# Reshaping a minibinder against a fungal ABM domain

The target is an ABM domain-containing protein from Marasmiaceae: MATLPETIKYVKGKFILIATVTAKEGKADELQKHLAAVREVANSSQEPGTLTYRTARGFGEESNKFVVVEEYENPAVLAHHASSAQYLALKESGVAAEISIALFDEFQ

The starting design is a 70-residue minibinder: QASPREEIFEAILELLAAAPDDDPFYEAALEAFHERFPEYDDVLEEFLERNGRPSLLRKIRRLRRRRRRR

Folding the sequences together gives this model.
């Protein structure tokens, strides 16, 4: 993850993370494949504290844009997720032009 | 100019600093981090030492010994 919001310091437990990712020109299909691989490990028994990991792609002229809806038990779980081989492969591929991250506390 | 590995490593340290000391997932996160980024083990030890986490420091030292035997 390129930039964690400073609000990370207020997270005490469970939180939602919304990532928006824009692919480099001509790289959207490759980005989709990387995001799918990360999603697979995130939803596996290797990451028991990753509660939600869903990926979506924009329509039409927004098809180079992706959103990832994530939920973690706490910041240590996100550290675990960020340590996966699949996440490193995504970052090393260089297919993302922009990544933004926002954190939310789910309310009822 | 940071490399992808360095960027991820720095983010992971920020996350570990934010996590509660007694968090049950902390040990699993350290194990995953050591497996992926063994080149940063010295920095991880320094972080744990500076933050007064002796049990976790013992854990990482044990993991480093195990890796050297492989």
């Amino acid at each position: 993850m390129a930039t964690l919001p400073e609000t990370i310091k207020y997270v005490k437990g469970k939180f939602i993370l919304i990532a928006t990712v824009t692919a480099k020109e001509g790289k959207a299909d490759e980005l989709q494949k990387h995001l799918a691989a990360v999603r697979e490990v995130a939803n596996s028994s290797q990451e028991p504290g990753t509660l939600t990991y869903r990926t979506a792609r924009g329509f039409g002229e927004e098809s180079n844009k992706f959103v990832v809806v994530e939920e973690y038990e706490n910041p240590a779980v996100l550290a675990h997720h960020a340590s996966s081989a699949q996440y490193l492969a995504l970052k090393e591929s260089g297919v993302a032009a922009e990544i933004s991250i926002a954190l939310f506390d789910e309310f009822q | 100019q940071a490399s992808p590995r360095e960027e991820i490593f720095e983010a992971i340290l920020e996350l570990l600093a934010a996590a509660p000391d007694d968090d049950p997932f902390y040990e699993a996160a350290l194990e995953a981090f050591h497996e992926r980024f063994p080149e940063y083990d010295d920095v991880l030890e320094e972080f744990l030492e500076r933050n007064g986490r002796p049990s976790l420091l013992r854990k990482i030292r044990r993991l480093r010994r195990r890796r050297r035997r492989r």

The site is mostly helical. Binder helix 1 lies along target P75, L78, A79, A82, Y87, L88 and K91, and also reaches L4 and I8 near the target's N-terminus. A binder loop passes target N74, and helix 2 runs from target G49 and V77 past H80 to S83. All structures and binding effects here are computer predictions, not measurements.

Each mutant carries two binder substitutions and is compared with the incumbent, the best design so far. Residues are the binder's unless marked as the target's.

## Helix 1 and its neighbors on helix 2

L15→F/F33→V is expected to reduce affinity sharply. L15 sits among target L4, I8, P75, L78 and A79, while F33 only grazes target S83. The mutant cannot be docked reliably, perhaps because a rigid ring fits poorly in the leucine's place.

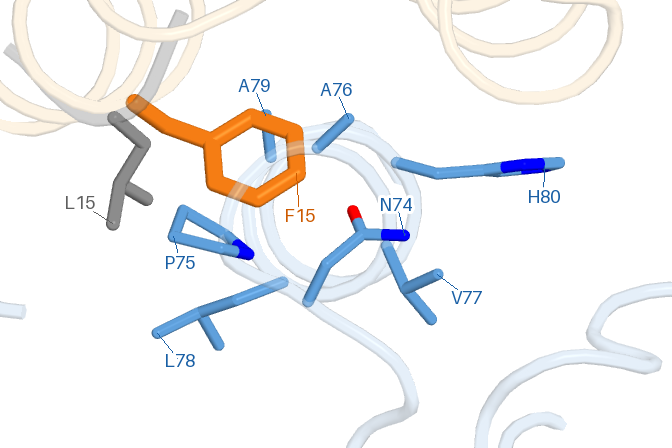
L15→F overlaid on the incumbent's pose near target P75, L78 and A79, with the old side chain gray, the new one orange and target residues blue. Only one of the repeated predictions is pictured each time, with dashes for its possible hydrogen bonds; the text follows the consensus of the predictions, so the two can differ.

I8→F/F33→N brings a large predicted loss. I8 normally nestles against target A82, Y87, L88 and K91, and the mutant has no dependable pose. Extra bulk there could be responsible, as could a polar group at 33.

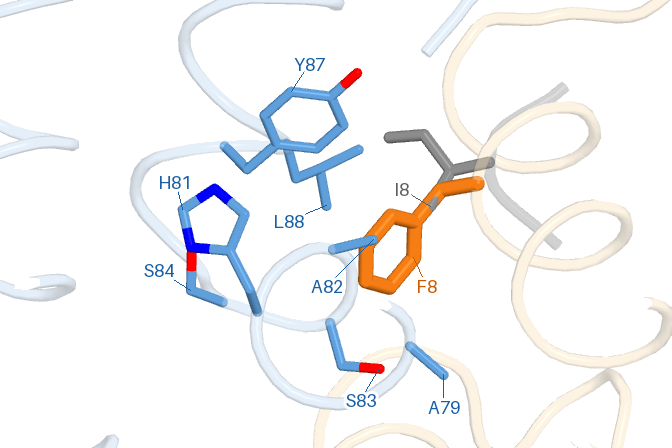
I8→F overlaid on the incumbent's pose beside target A82, Y87 and L88.

With P4→D/L15→F, the modelled interface deteriorates badly and the binding mode is uncertain. P4 had rested on target K91 and E92, so aspartate might meet either attraction or repulsion. F15 recurs, which casts suspicion on it without isolating it.

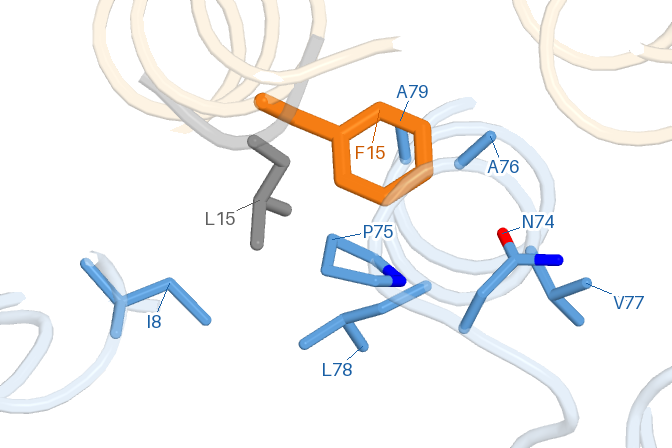
L15→F overlaid on the incumbent's pose near target I8, P75 and A79.

R5→I/A32→T is expected to be a much weaker binder. In the incumbent, R5 leans on target L88 and A32 on target H80. Both replacements branch at the beta carbon, which may strain the helices or crowd these contacts, but no trustworthy pose emerges to check.

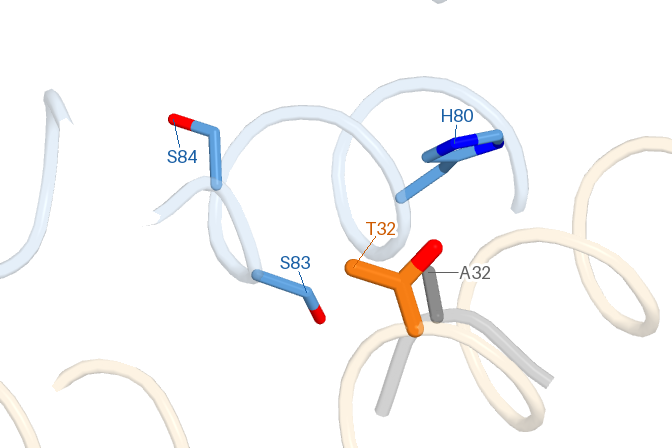
A32→T overlaid on the incumbent's pose beside target H80, S83 and S84.

L15→Y/F33→W produces a steep predicted loss. Both side chains grow, one within the nonpolar patch around target P75 and the other beside target S83. Crowding is a plausible reason why the model cannot settle on a complex.

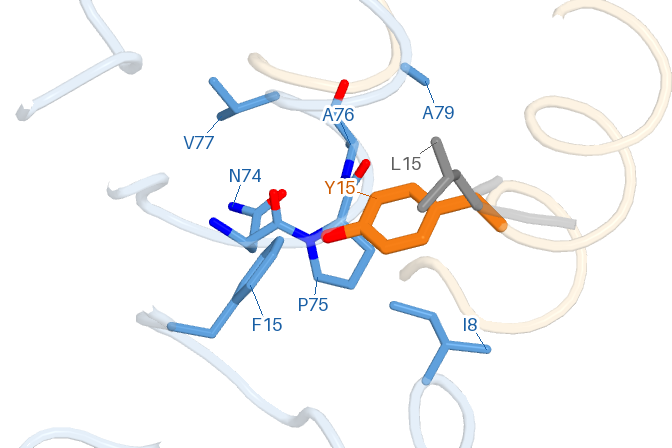
L15→Y overlaid on the incumbent's pose near target I8, F15, P75 and A79.

L15→M/R36→Q is expected to reduce affinity greatly, and its placement is unresolved. Methionine keeps position 15 nonpolar but makes it more flexible. R36 had hydrogen-bonded to the backbone of target S83 and lain against target A85 and L88, a reach that glutamine may not match.

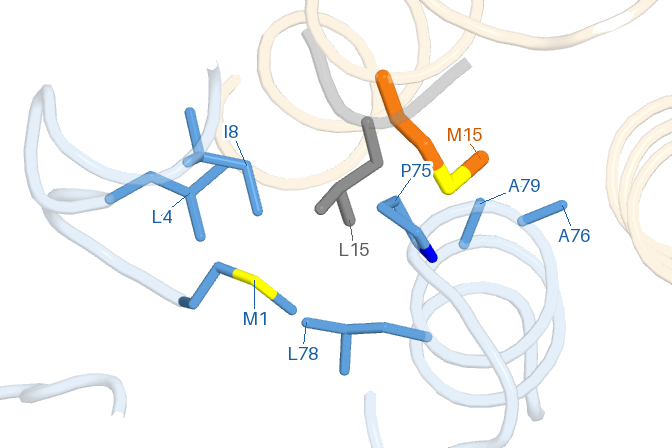
L15→M overlaid on the incumbent's pose among target L4, I8, P75 and L78.

L15→I/F33→V gives a large predicted gain and becomes the incumbent. I15 keeps target L4, P75, L78 and A79 but lets go of target I8, while V33 still just brushes target S83. The salt bridge from E7 to target K91 disappears, as does I12's contact with target A79, so the contacts do not explain the gain.

The earlier L15→F/F33→V differs only at 15, so the model clearly prefers isoleucine to phenylalanine there. How the gain divides between I15 and V33 remains unknown.

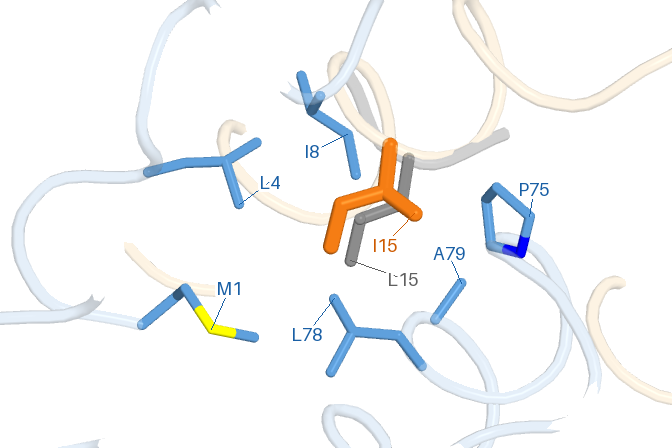
L15→I among target L4, P75, L78 and A79.

For I15→D/R36→K, the modelled interface deteriorates severely, leaving no credible pose. Aspartate would place a charge against target L4 and L78, where shedding its water is probably costly. Lysine also lacks the guanidinium group of R36, whose hydrogen bond went to target S83.

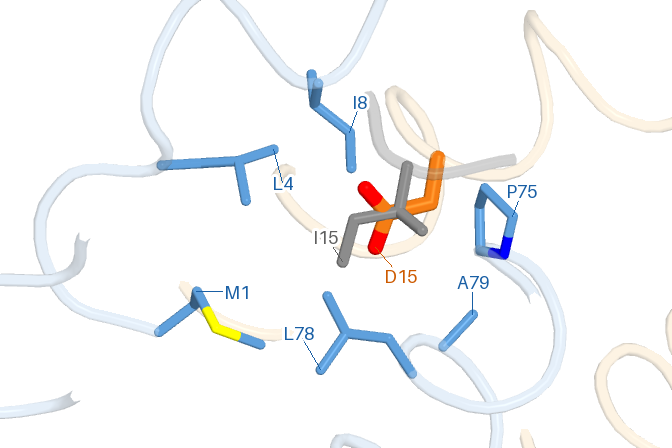
I15→D overlaid on the incumbent's pose among target L4, P75, L78 and A79.

## The connecting loop and the flanking helices

D23→S/R53→A is expected to enhance affinity and takes over as the incumbent. S23 preserves the aspartate's hydrogen bond to target N74 with a smaller, neutral side chain, though it no longer nestles against that residue. Y26 gains contact with target A76, and A11 leaves target M1. Position 53 makes no lasting target contact before or after, but an indirect contribution cannot be excluded.

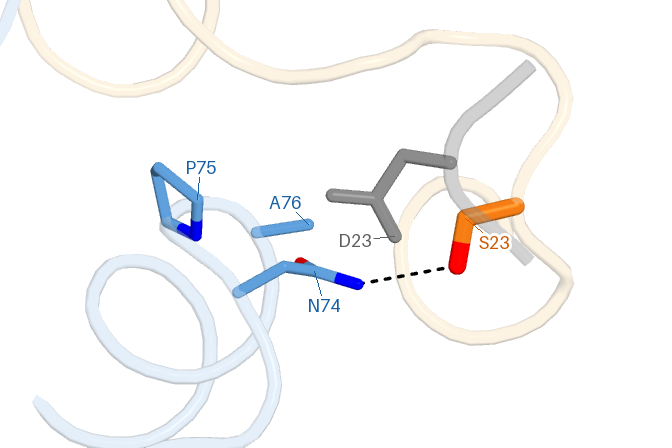
D23→S beside target N74, P75 and A76.

I15→H/V33→S is expected to be a far weaker binder, with no well-defined pose. Histidine brings a polar ring to the patch around target L4 and L78. Serine removes nonpolar bulk from a position that hardly meets the target but may support the binder's own fold.

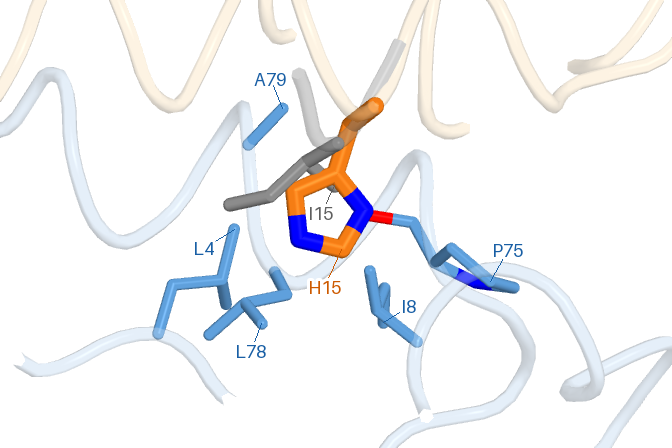
I15→H overlaid on the incumbent's pose among target L4, I8, P75 and L78.

E14→D/S23→E results in a predicted loss. The shorter D14 gives up a faint contact with target L4, and E23 merely skims target N74 where serine had hydrogen-bonded. P20 also comes off target N74. Glutamate may be too long for a bond that both aspartate and serine can make.

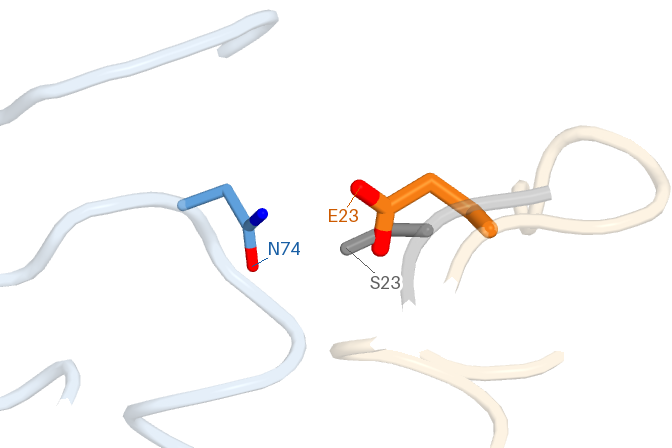
S23→E beside target N74.

With I12→M/Y26→I, the modelled interface deteriorates markedly. M12 meets target A82 and S83 just as isoleucine did, but I26 scarcely reaches target A76, on which the tyrosine had rested. P4 also loses target E92. These modest changes do not readily account for so large an effect.

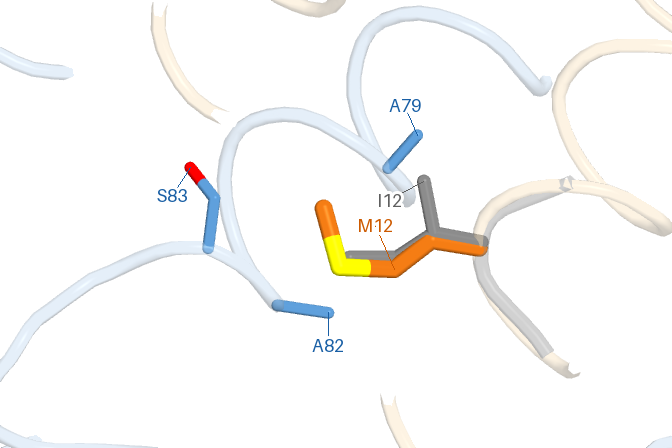
I12→M against target A79, A82 and S83.

I8→Q/E10→R is expected to reduce affinity substantially, and the binder finds no reliable position. E10 had no persistent target contact, whereas I8 lay against target Y87, L88 and K91. A polar amide in that nonpolar setting is the likelier cause, although the charge reversal may contribute.

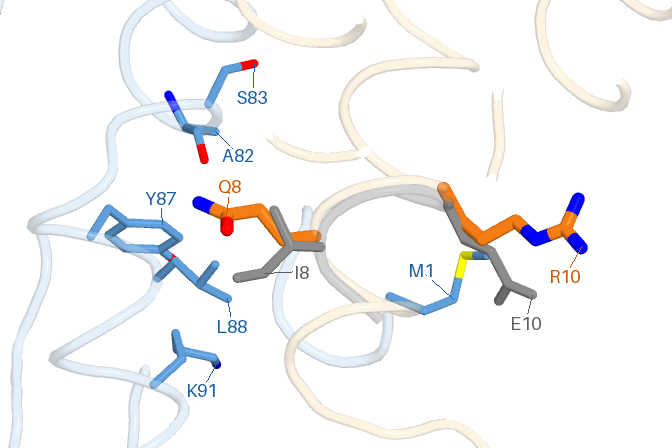
I8→Q/E10→R overlaid on the incumbent's pose near target M1, Y87, L88 and K91.

A18→W/Y26→M leaves predicted affinity essentially unchanged, so the incumbent stays. W18 extends the alanine's contact with target I8 to target K9, while M26 loosens against target A76. The effects may cancel, or both may be minor. Either way, a looser contact at 26 need not bring a large predicted loss.

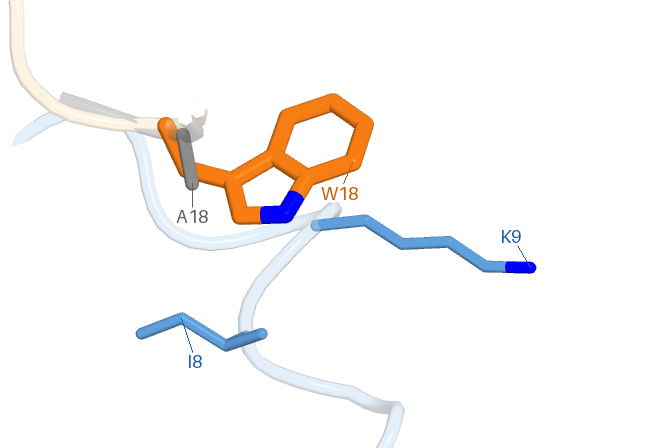
A18→W beside target I8 and K9.

## Along the length of both helices

F25→S/A28→R brings a large predicted loss. F25 had spread over target G49, E73 and V77, and A28 had lightly touched target H80, but neither replacement holds a contact. The binder shifts, taking I8 off target L88, I12 off target S83 and L16 off target A79. The ring may therefore help position the whole binder, though R28 could also drive the movement.

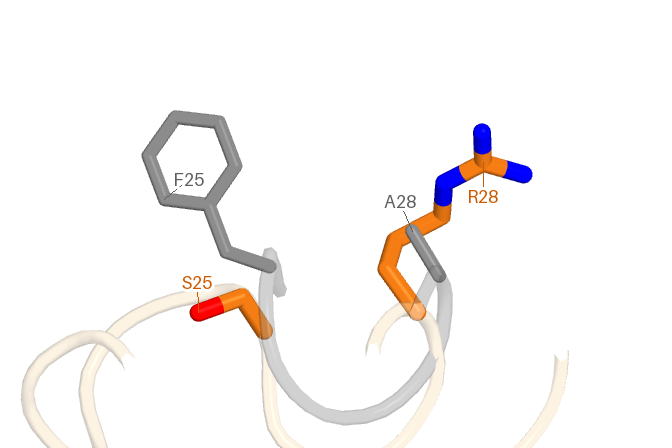
F25→S/A28→R with the old binder overlaid on the new pose, where no target residue is near enough to be drawn.

R5→A/I8→D is expected to bind far more weakly, and its pose is uncertain. Alanine trims away the long side chain that lay on target L88. Aspartate puts a charge where I8 met target Y87 and L88, and nearby target K91 seems unable to compensate.

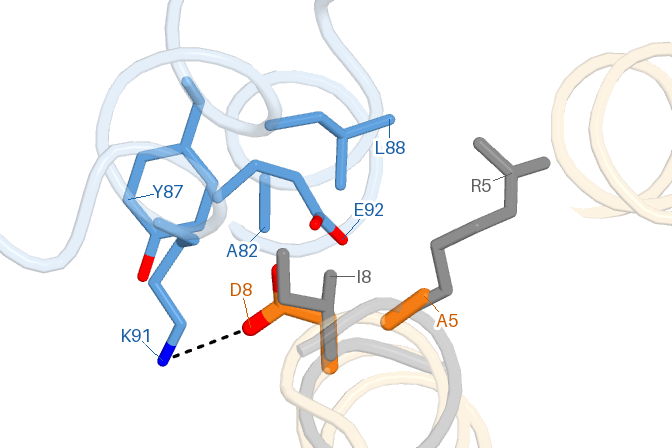
R5→A/I8→D near target Y87, L88, K91 and E92.

With I15→S/F25→M, the modelled interface deteriorates drastically and no convincing complex forms. Serine is probably too small and polar for the patch around target L78, and methionine lacks the flat face that F25 presents to target G49 and V77. Either could explain the result.

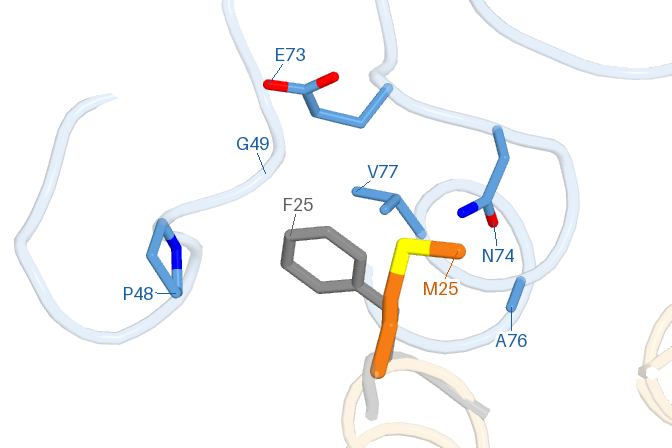
F25→M overlaid on the incumbent's pose near target G49, E73 and V77.

I12→V/R36→K is expected to reduce affinity. V12 keeps target A82 and trades target S83 for A79. K36 stays on target A85 and L88 but loses target S83 and its backbone hydrogen bond. New contacts from L16 to target A76 and F37 to target S83 apparently do not offset this, and P20 leaves target N74. Since K36 permits a pose here, D15 looks the likelier disruptor in I15→D/R36→K.

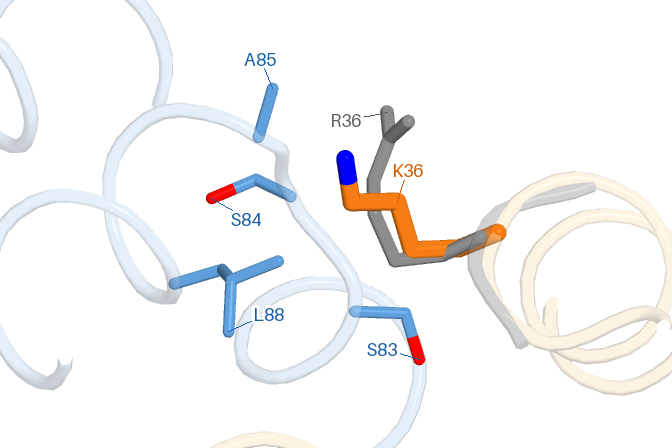
R36→K beside target S83, A85 and L88.

## The resulting interface

The best design carries L15→I/D23→S/F33→V/R53→A. It has a confidently modelled interface and is expected to bind much more strongly than the starting design.

Its sequence is: QASPREEIFEAILEILAAAPDDSPFYEAALEAVHERFPEYDDVLEEFLERNGAPSLLRKIRRLRRRRRRR

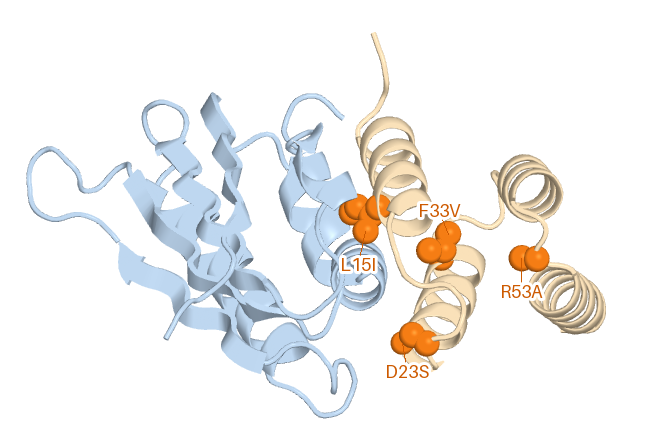
The final complex, with the target pale blue, the binder pale orange and the side chains that differ from the start as orange spheres.

## What this target wants

The predictions favor branched aliphatic side chains along helix 1: I8 against target Y87, L88 and K91, I12 against target A82 and S83, and I15 against target L4, P75, L78 and A79. Every mutant with an aromatic, polar or charged residue at 8 or 15 shows a large predicted loss, as does the one with M15.

In the loop, they favor a short hydrogen-bonding residue at 23 facing target N74, with serine in the best design. On helix 2, they favor the F25 ring over target G49, E73 and V77, and R36 reaching the backbone of target S83. Small alanines at 29 and 32 lie against target H80, and valine suffices at 33.

Because substitutions come in pairs, these preferences are inferences. They argue against burying charge on the nonpolar patches, lengthening residue 23, or giving up the ring at 25 or the arginine at 36. Added bulk at 18 brings no predicted gain in the pairing tried, and the salt bridge to target K91 appears dispensable.